# Substitutions in an antibody Fv directed at a MarR family regulator

The target was a MarR family winged helix-turn-helix transcriptional regulator from Bacillus thuringiensis. Its site posed a mixed chemical problem: arginines lay close to acidic residues, and a helix ended in glycines that offered little besides backbone. A binder had to accommodate both charges while fitting against a surface with few large hydrophobic side chains.

Target sequence: MDRSGYLLLKLLAAEGPLSIRVIAEIFHLNMSTVSRQVRTLESGGLVNRKSEEFDARVRIISMTDDGKNKLESSRKYRWESYMEVLVDWSENEKNIFESLLTRLNRAIEKRRKLQ

Starting Fv: VH: QVQLVQSGAEVKKPGSSVKVSCKASGYKITDYDIHWVRQAPGQGLEWIGYIDPEDGGTEYNQKFKDKATITADESTNTAYMELSSLRSEDTAVYYCARIAKGLAYWGQGTLVTVSS VL: DIQMTQSPSTLSASVGDRVTITCSASSSVDFLHWYQQKPGKAPKLLIYTASKLQSGVPARFSGSGSGTEFTLTISSLQPDDFATYYCHQSDNTPLTFGQGTKVEVK

Backbone model:
């Protein structure tokens, strides 16, 4: 899964269902760009579009079970790729690295939301 | 049950136009994009474009942007594709299809024959 | 544009054979789908997103692959499986199909 699709699924995992407008605001992208990304993910069955309860013209993007599974396997694959590079490290060192990398990624994401 | 039903076969002369309909049932057409795909006799599948029936937004394969016009009518739950300035090479079966988890639902196809 | 190339173009097989069809993409794709088409009928979705089996499709069909190389496998060919098969990418517009693979009786 490419980086933009991964980031969109990650956002939906963290924030729950969102409109295209809110996604575009968070990513600092125009709505047409986000709309294309959503369509691509929908074509693979990873997200759904559905009407907002209070305004049917507002469509809300939510992650499907397939999307959740794809997000988790993408995280695992990235971790396993790191582990191949770190083959000479101890299990304790690998555990610490995983924890620190998770913390770093959360911090980077938090900084992006504040800007 | 989701179903896409297309209008019947058409025989047209070069230079004319044709409008193919695709009526959706079992769901509201505004919930999903509708795609159009063609298949010339003995040939493979070729993507034409799509419409988002909610806002009328479209995107076309560059090859067809001056040939095809895709529209939708929410009140009749129907999508349309108009082909203009028909030529013999436009002879094909034209399909509508709904996208989510690939193209899971297809219309039965509409044969458009262009002959002098 | 992402070009999809299928191999082989035609395949002769017998009932009970294991059939393998490949699809190569000109650049990496995430969303690769497989369709079956019989003469005079619309395509039928078999596999979506490389490996997910569509509802109602027999378990003898499976898909695998990632990146630029994908495979459709029929574990034990049945009489109903003689048809043309297409791969399709939905990562980028224009959406593109492979040229098709005809599976015919030996």

All structures and outcomes described here were computed predictions, and none was tested experimentally. Binder residues carry the prefix H: (heavy chain) or L: (light chain), target residues carry none, and numbering is sequential along each chain. Each design was built on the running best and compared with it.

## 1. L:D30K

L:D30K in the binder was predicted to weaken binding to the target severely. In CDR-L1, L:Asp30 had rested against Met1 and hydrogen-bonded to the backbone of Met1 and Asp2, despite lying near the like charge of Asp2. With lysine, the complex could not be modelled reliably. A lysine side chain cannot accept hydrogen bonds, and that loss may have outweighed any relief of repulsion. The starting design remained the running best.

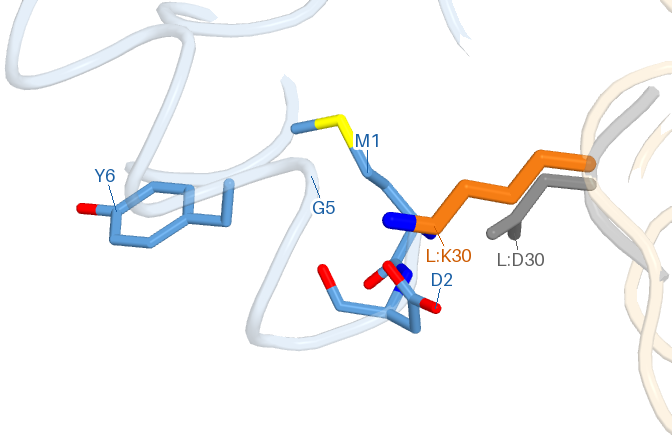
L:D30K overlaid on the earlier pose near Met1, Asp2, Gly5 and Tyr6, with the old side chain in gray, the new one in orange and target residues in blue. Only one of the repeated predictions is pictured each time, with dashes for its possible hydrogen bonds; a bond that most other predictions lack is treated as absent in the text.

## 2. H:D31E

After H:D31E, the binder showed approximate parity in predicted affinity with the running best. Aspartate and glutamate at this CDR-H1 position both only grazed Arg49, so the extra methylene preserved the charge without finding a new partner. The substitution was not carried forward.

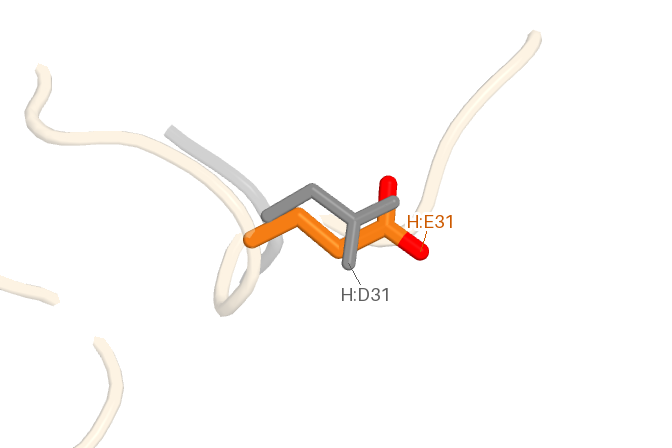
H:D31E, with no target residue near enough to be drawn.

## 3. H:D31G + L:S90A

When introduced together, H:D31G + L:S90A greatly impaired predicted binding. H:Asp31 had been marginal to the interface, whereas L:Ser90 in CDR-L3 had hydrogen-bonded to Ser43 through both backbone and side chain. The variant had no dependable binding pose. Removal of the serine hydroxyl was a plausible cause, although glycine could also have loosened CDR-H1. Neither substitution was kept.

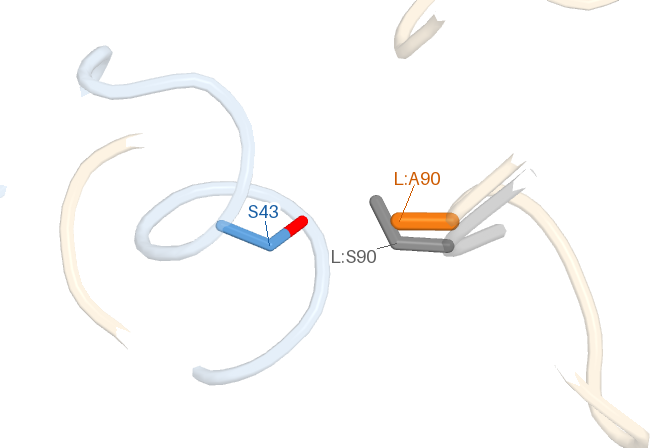
L:S90A beside Ser43 of the target.

## 4. L:F31R

L:F31R was flagged for a large predicted loss of affinity. The ring of L:Phe31 in CDR-L1 had lain across Thr40, Leu41, Gly44 and Leu46, a largely nonpolar patch at the end of the helix. The arginine variant could not be placed on the target with confidence, probably because a flexible, charged side chain was a poor replacement for a flat hydrophobic one. Phenylalanine was retained.

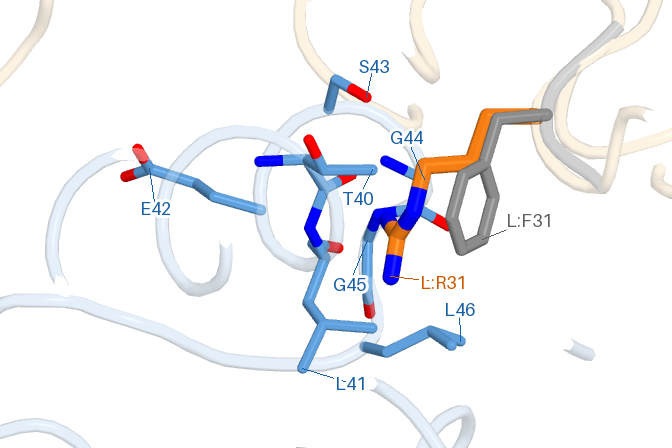
L:F31R superimposed on the earlier pose, alongside the target segment from Thr40 to Leu46.

## 5. H:D52T

H:D52T appeared to hurt binding in the model. In CDR-H2, H:Asp52 had formed salt bridges with Arg39, Arg49 and Arg59. Threonine packed against Arg39 and hydrogen-bonded to it, while nearby H:Glu54 picked up a salt bridge to Arg49. These contacts apparently did not compensate for removing a carboxylate from the middle of the arginine cluster, and aspartate stayed.

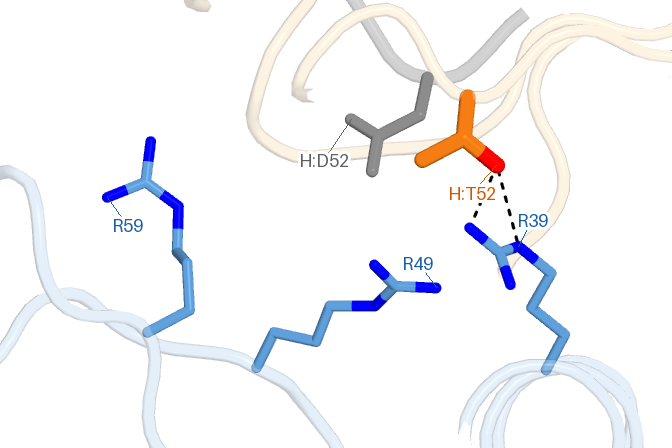
H:D52T among Arg39, Arg49 and Arg59.

## 6. H:I99N + L:F31Y

With H:I99N + L:F31Y, binding to the target was predicted to be poorer. H:Ile99 in CDR-H3 had packed against Ser43, and asparagine exchanged that contact for a hydrogen bond to Glu42. L:Tyr31 still covered Thr40, Gly44 and Leu46 but no longer packed on Leu41. The backbone hydrogen bond from L:Asp91 to Thr40 also disappeared. Added polarity seemed to have disturbed the fit around the helix, but the two effects could not be separated. Both substitutions were discarded.

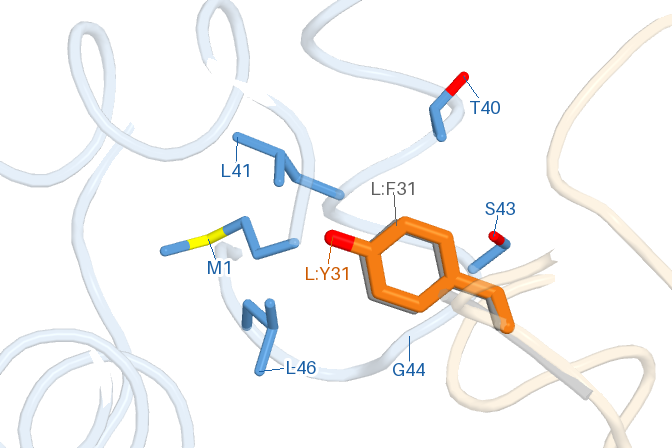
L:F31Y with Met1, Thr40, Leu41, Ser43, Gly44 and Leu46.

## 7. H:A100H

H:A100H in the binder strengthened predicted binding. The small H:Ala100 in CDR-H3 had only brushed Glu42 and Ser43. Histidine packed against Glu42, hydrogen-bonded to Asn48 and formed a backbone-to-backbone hydrogen bond with Gly45. The imidazole, which combines a flat surface with polar nitrogens, probably suited the space between the helix and the following strand. This design became the running best.

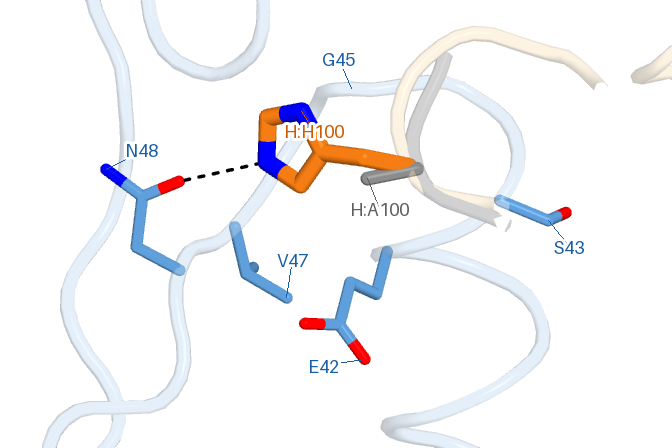
H:A100H with Glu42, Ser43, Gly45, Val47 and Asn48.

## 8. H:K101H + L:F31Y

After H:K101H + L:F31Y, the binder showed a large loss in computed affinity relative to the running best. H:Lys101 in CDR-H3 had packed against Gly45, and L:Phe31 had covered the nonpolar patch. No reliable pose was obtained. A second imidazole might have crowded the loop, but tyrosine had also been present in the weakened design 6, so either substitution could have contributed. Neither was adopted.

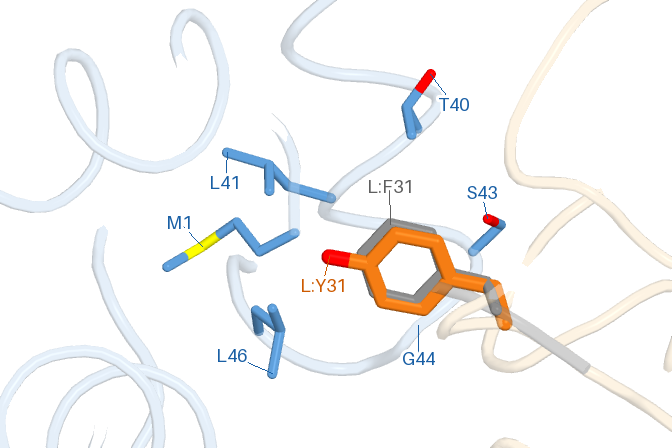
L:F31Y shown against Met1, Thr40, Leu41, Ser43, Gly44 and Leu46.

## 9. H:I99A + L:S90A

When introduced into this binder, H:I99A + L:S90A sharply impaired modelled binding. Both original residues had engaged Ser43, the isoleucine by packing and the serine by hydrogen bonding. With both reduced to alanine, the model found no convincing arrangement of the complex. The result was consistent with Ser43 serving as an anchor, although L:S90A was again not tested alone. The running best was unchanged.

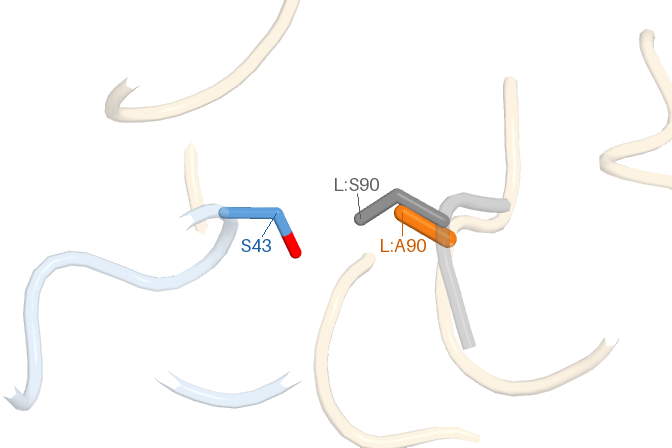
L:S90A next to Ser43.

## 10. H:D31E + L:D91E

H:D31E + L:D91E was flagged for a predicted gain in affinity. H:Asp31 had lightly touched Glu42 and Arg49, and glutamate kept only the slight contact with Arg49. In CDR-L3, L:Glu91 preserved the backbone hydrogen bond to Thr40. Elsewhere, L:Asp30 gained a salt bridge with Lys70, which suggested a small adjustment of the light chain.

H:D31E alone had been neutral in design 2, hinting at a role for L:D91E or the combination, but the background had since changed. The contacts of the substituted residues did not explain the gain. Both were carried into the new running best.

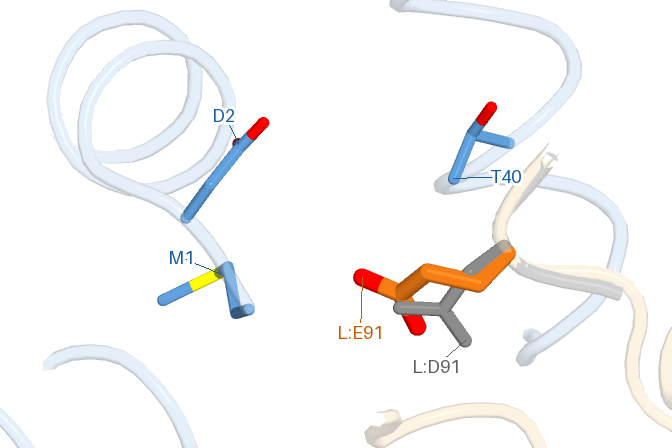
L:D91E near Met1, Asp2 and Thr40.

## 11. H:T30I + H:G102R

H:T30I + H:G102R appeared to hurt binding severely in the model. H:Thr30 in CDR-H1 had made only glancing contact with Arg59, while H:Gly102 in CDR-H3 had formed a backbone-to-backbone hydrogen bond with Ser43. The variant's position on the target was left uncertain. Arginine may have obstructed the close approach that glycine allowed, though an effect of the isoleucine could not be excluded. The pair was dropped.

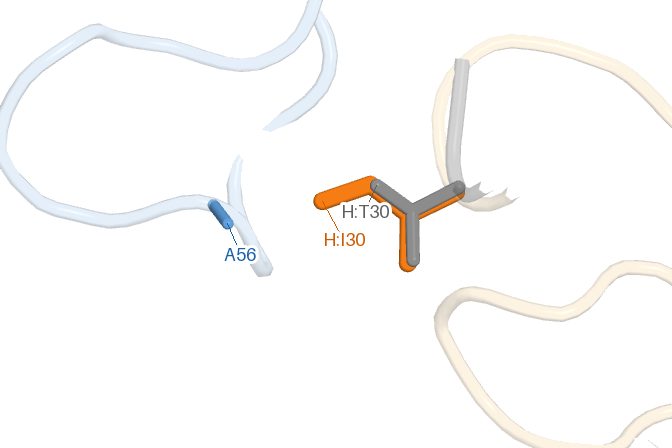
H:T30I laid onto the earlier pose, with Ala56 of the target.

## 12. H:I29F + H:K101S

With H:I29F + H:K101S, binding to the target was expected to be better. Neither isoleucine nor phenylalanine at the CDR-H1 position made a persistent target contact. H:Ser101 gave up the lysine's packing on Gly45 but kept the backbone-to-backbone hydrogen bonds with Glu42 and Ser43, so the long basic side chain appeared dispensable.

H:Glu31 now packed against Lys50 and hydrogen-bonded to the backbone of Ser51, and H:Glu54 gained packing on Arg57. Phenylalanine may have reshaped CDR-H1 from within, or serine may have let the heavy chain settle differently. The pair was kept as the running best.

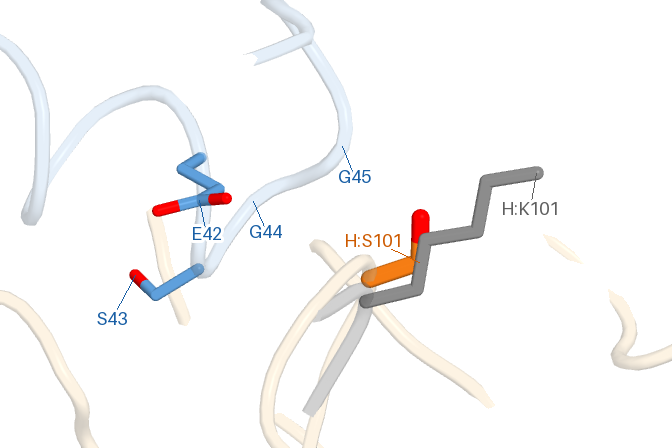
H:K101S beside Glu42, Ser43, Gly44 and Gly45.

## 13. H:H100I + L:H33T

H:H100I + L:H33T in the binder was predicted to weaken binding greatly. H:His100 had packed on Glu42 and Gly45 and hydrogen-bonded to Asn48 and the backbone of Val47. L:His33 in CDR-L1 had only skimmed Ser43 and Gly44. No trustworthy pose emerged. The isoleucine side chain could not reproduce the imidazole's hydrogen bonds, a likely cost given design 7, although threonine might also have altered support for the neighbouring loops. Both histidines were retained.

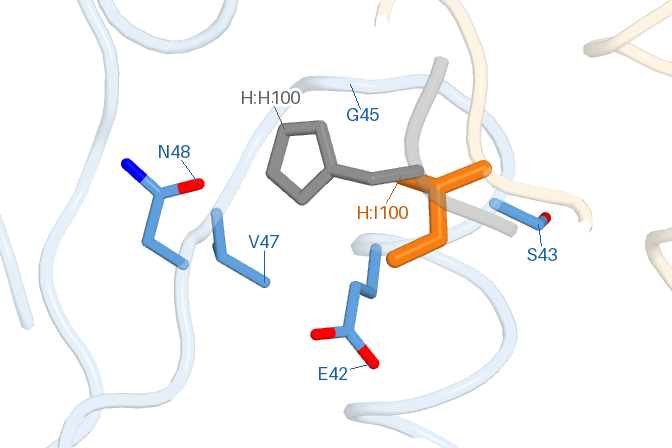
H:H100I with Glu42, Ser43, Gly45, Val47 and Asn48.

## 14. H:I99L + H:A104N

After H:I99L + H:A104N, predicted affinity was roughly level with that of the running best. Leucine packed against Ser43 as isoleucine had, suggesting that a similar aliphatic side chain could serve. H:Ala104 in CDR-H3 had no lasting target contact, and neither did its replacement. H:Glu54 lost its packing on Ala56 without evident cost. The substitutions were not taken forward.

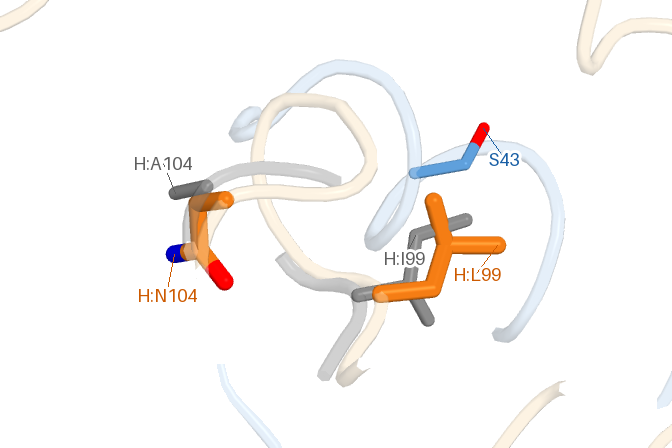
H:I99L + H:A104N, with Ser43 of the target.

## 15. H:I99R + L:D30E

When introduced together, H:I99R + L:D30E strongly impaired computed binding. H:Arg99 still packed against Ser43. L:Glu30 kept the aspartate's contacts with Met1 and its salt bridge with Lys70, and added packing on Lys70. However, L:Ser90 lost its backbone hydrogen bond to Ser43. A bulky, charged arginine may have disturbed that region, but it was not tested alone, and the contacts only partly accounted for so large a loss. The pair was not retained.

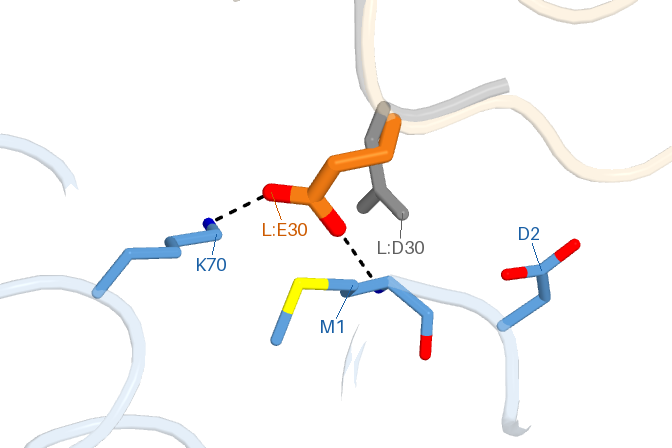
L:D30E with Met1, Asp2 and Lys70.

## The resulting design and what the target favored

Design 12 was the best overall, carrying H:I29F + H:D31E + H:A100H + H:K101S + L:D91E. Its interface was modelled with confidence, and its predicted binding was far better than that of the starting Fv.

Final Fv: VH: QVQLVQSGAEVKKPGSSVKVSCKASGYKFTEYDIHWVRQAPGQGLEWIGYIDPEDGGTEYNQKFKDKATITADESTNTAYMELSSLRSEDTAVYYCARIHSGLAYWGQGTLVTVSS VL: DIQMTQSPSTLSASVGDRVTITCSASSSVDFLHWYQQKPGKAPKLLIYTASKLQSGVPARFSGSGSGTEFTLTISSLQPDDFATYYCHQSENTPLTFGQGTKVEVK

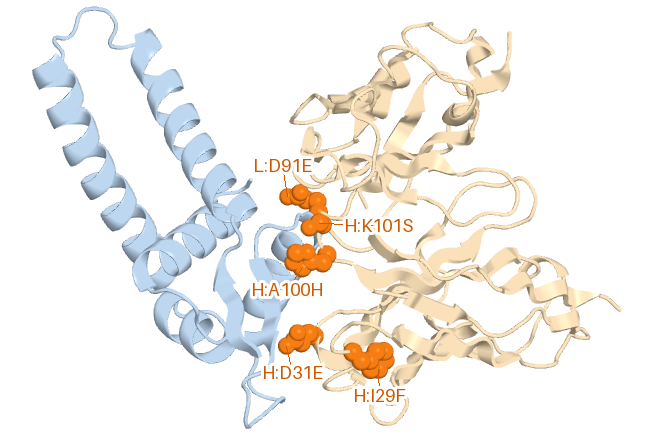
The final complex, with the target in pale blue, the binder in pale orange and side chains that differ from the start as orange spheres.

The predictions favored an acidic heavy-chain surface opposite Arg39, Arg49 and Arg59, centred on H:Asp52 and supported by salt bridges from H:Asp33 and H:Asp55. At the end of the helix, they favored a close fit around Ser43: isoleucine or leucine at H:99, a hydroxyl at L:90, and the small H:Ser101 and H:Gly102 bonding through their backbones. Histidine at H:100 extended the interface to Val47 and Asn48. On the light chain, the preferred residues were phenylalanine at L:31 for the nonpolar patch and aspartate at L:30 for Met1 and Lys70.

The clearest changes to avoid were a positive charge at L:30 or L:31 and loss of the carboxylate at H:52. Evidence from paired substitutions also argued, less directly, against tyrosine at L:31, alanine at L:90, isoleucine at H:100, histidine at H:101, arginine at H:102, and a small, polar or charged residue at H:99.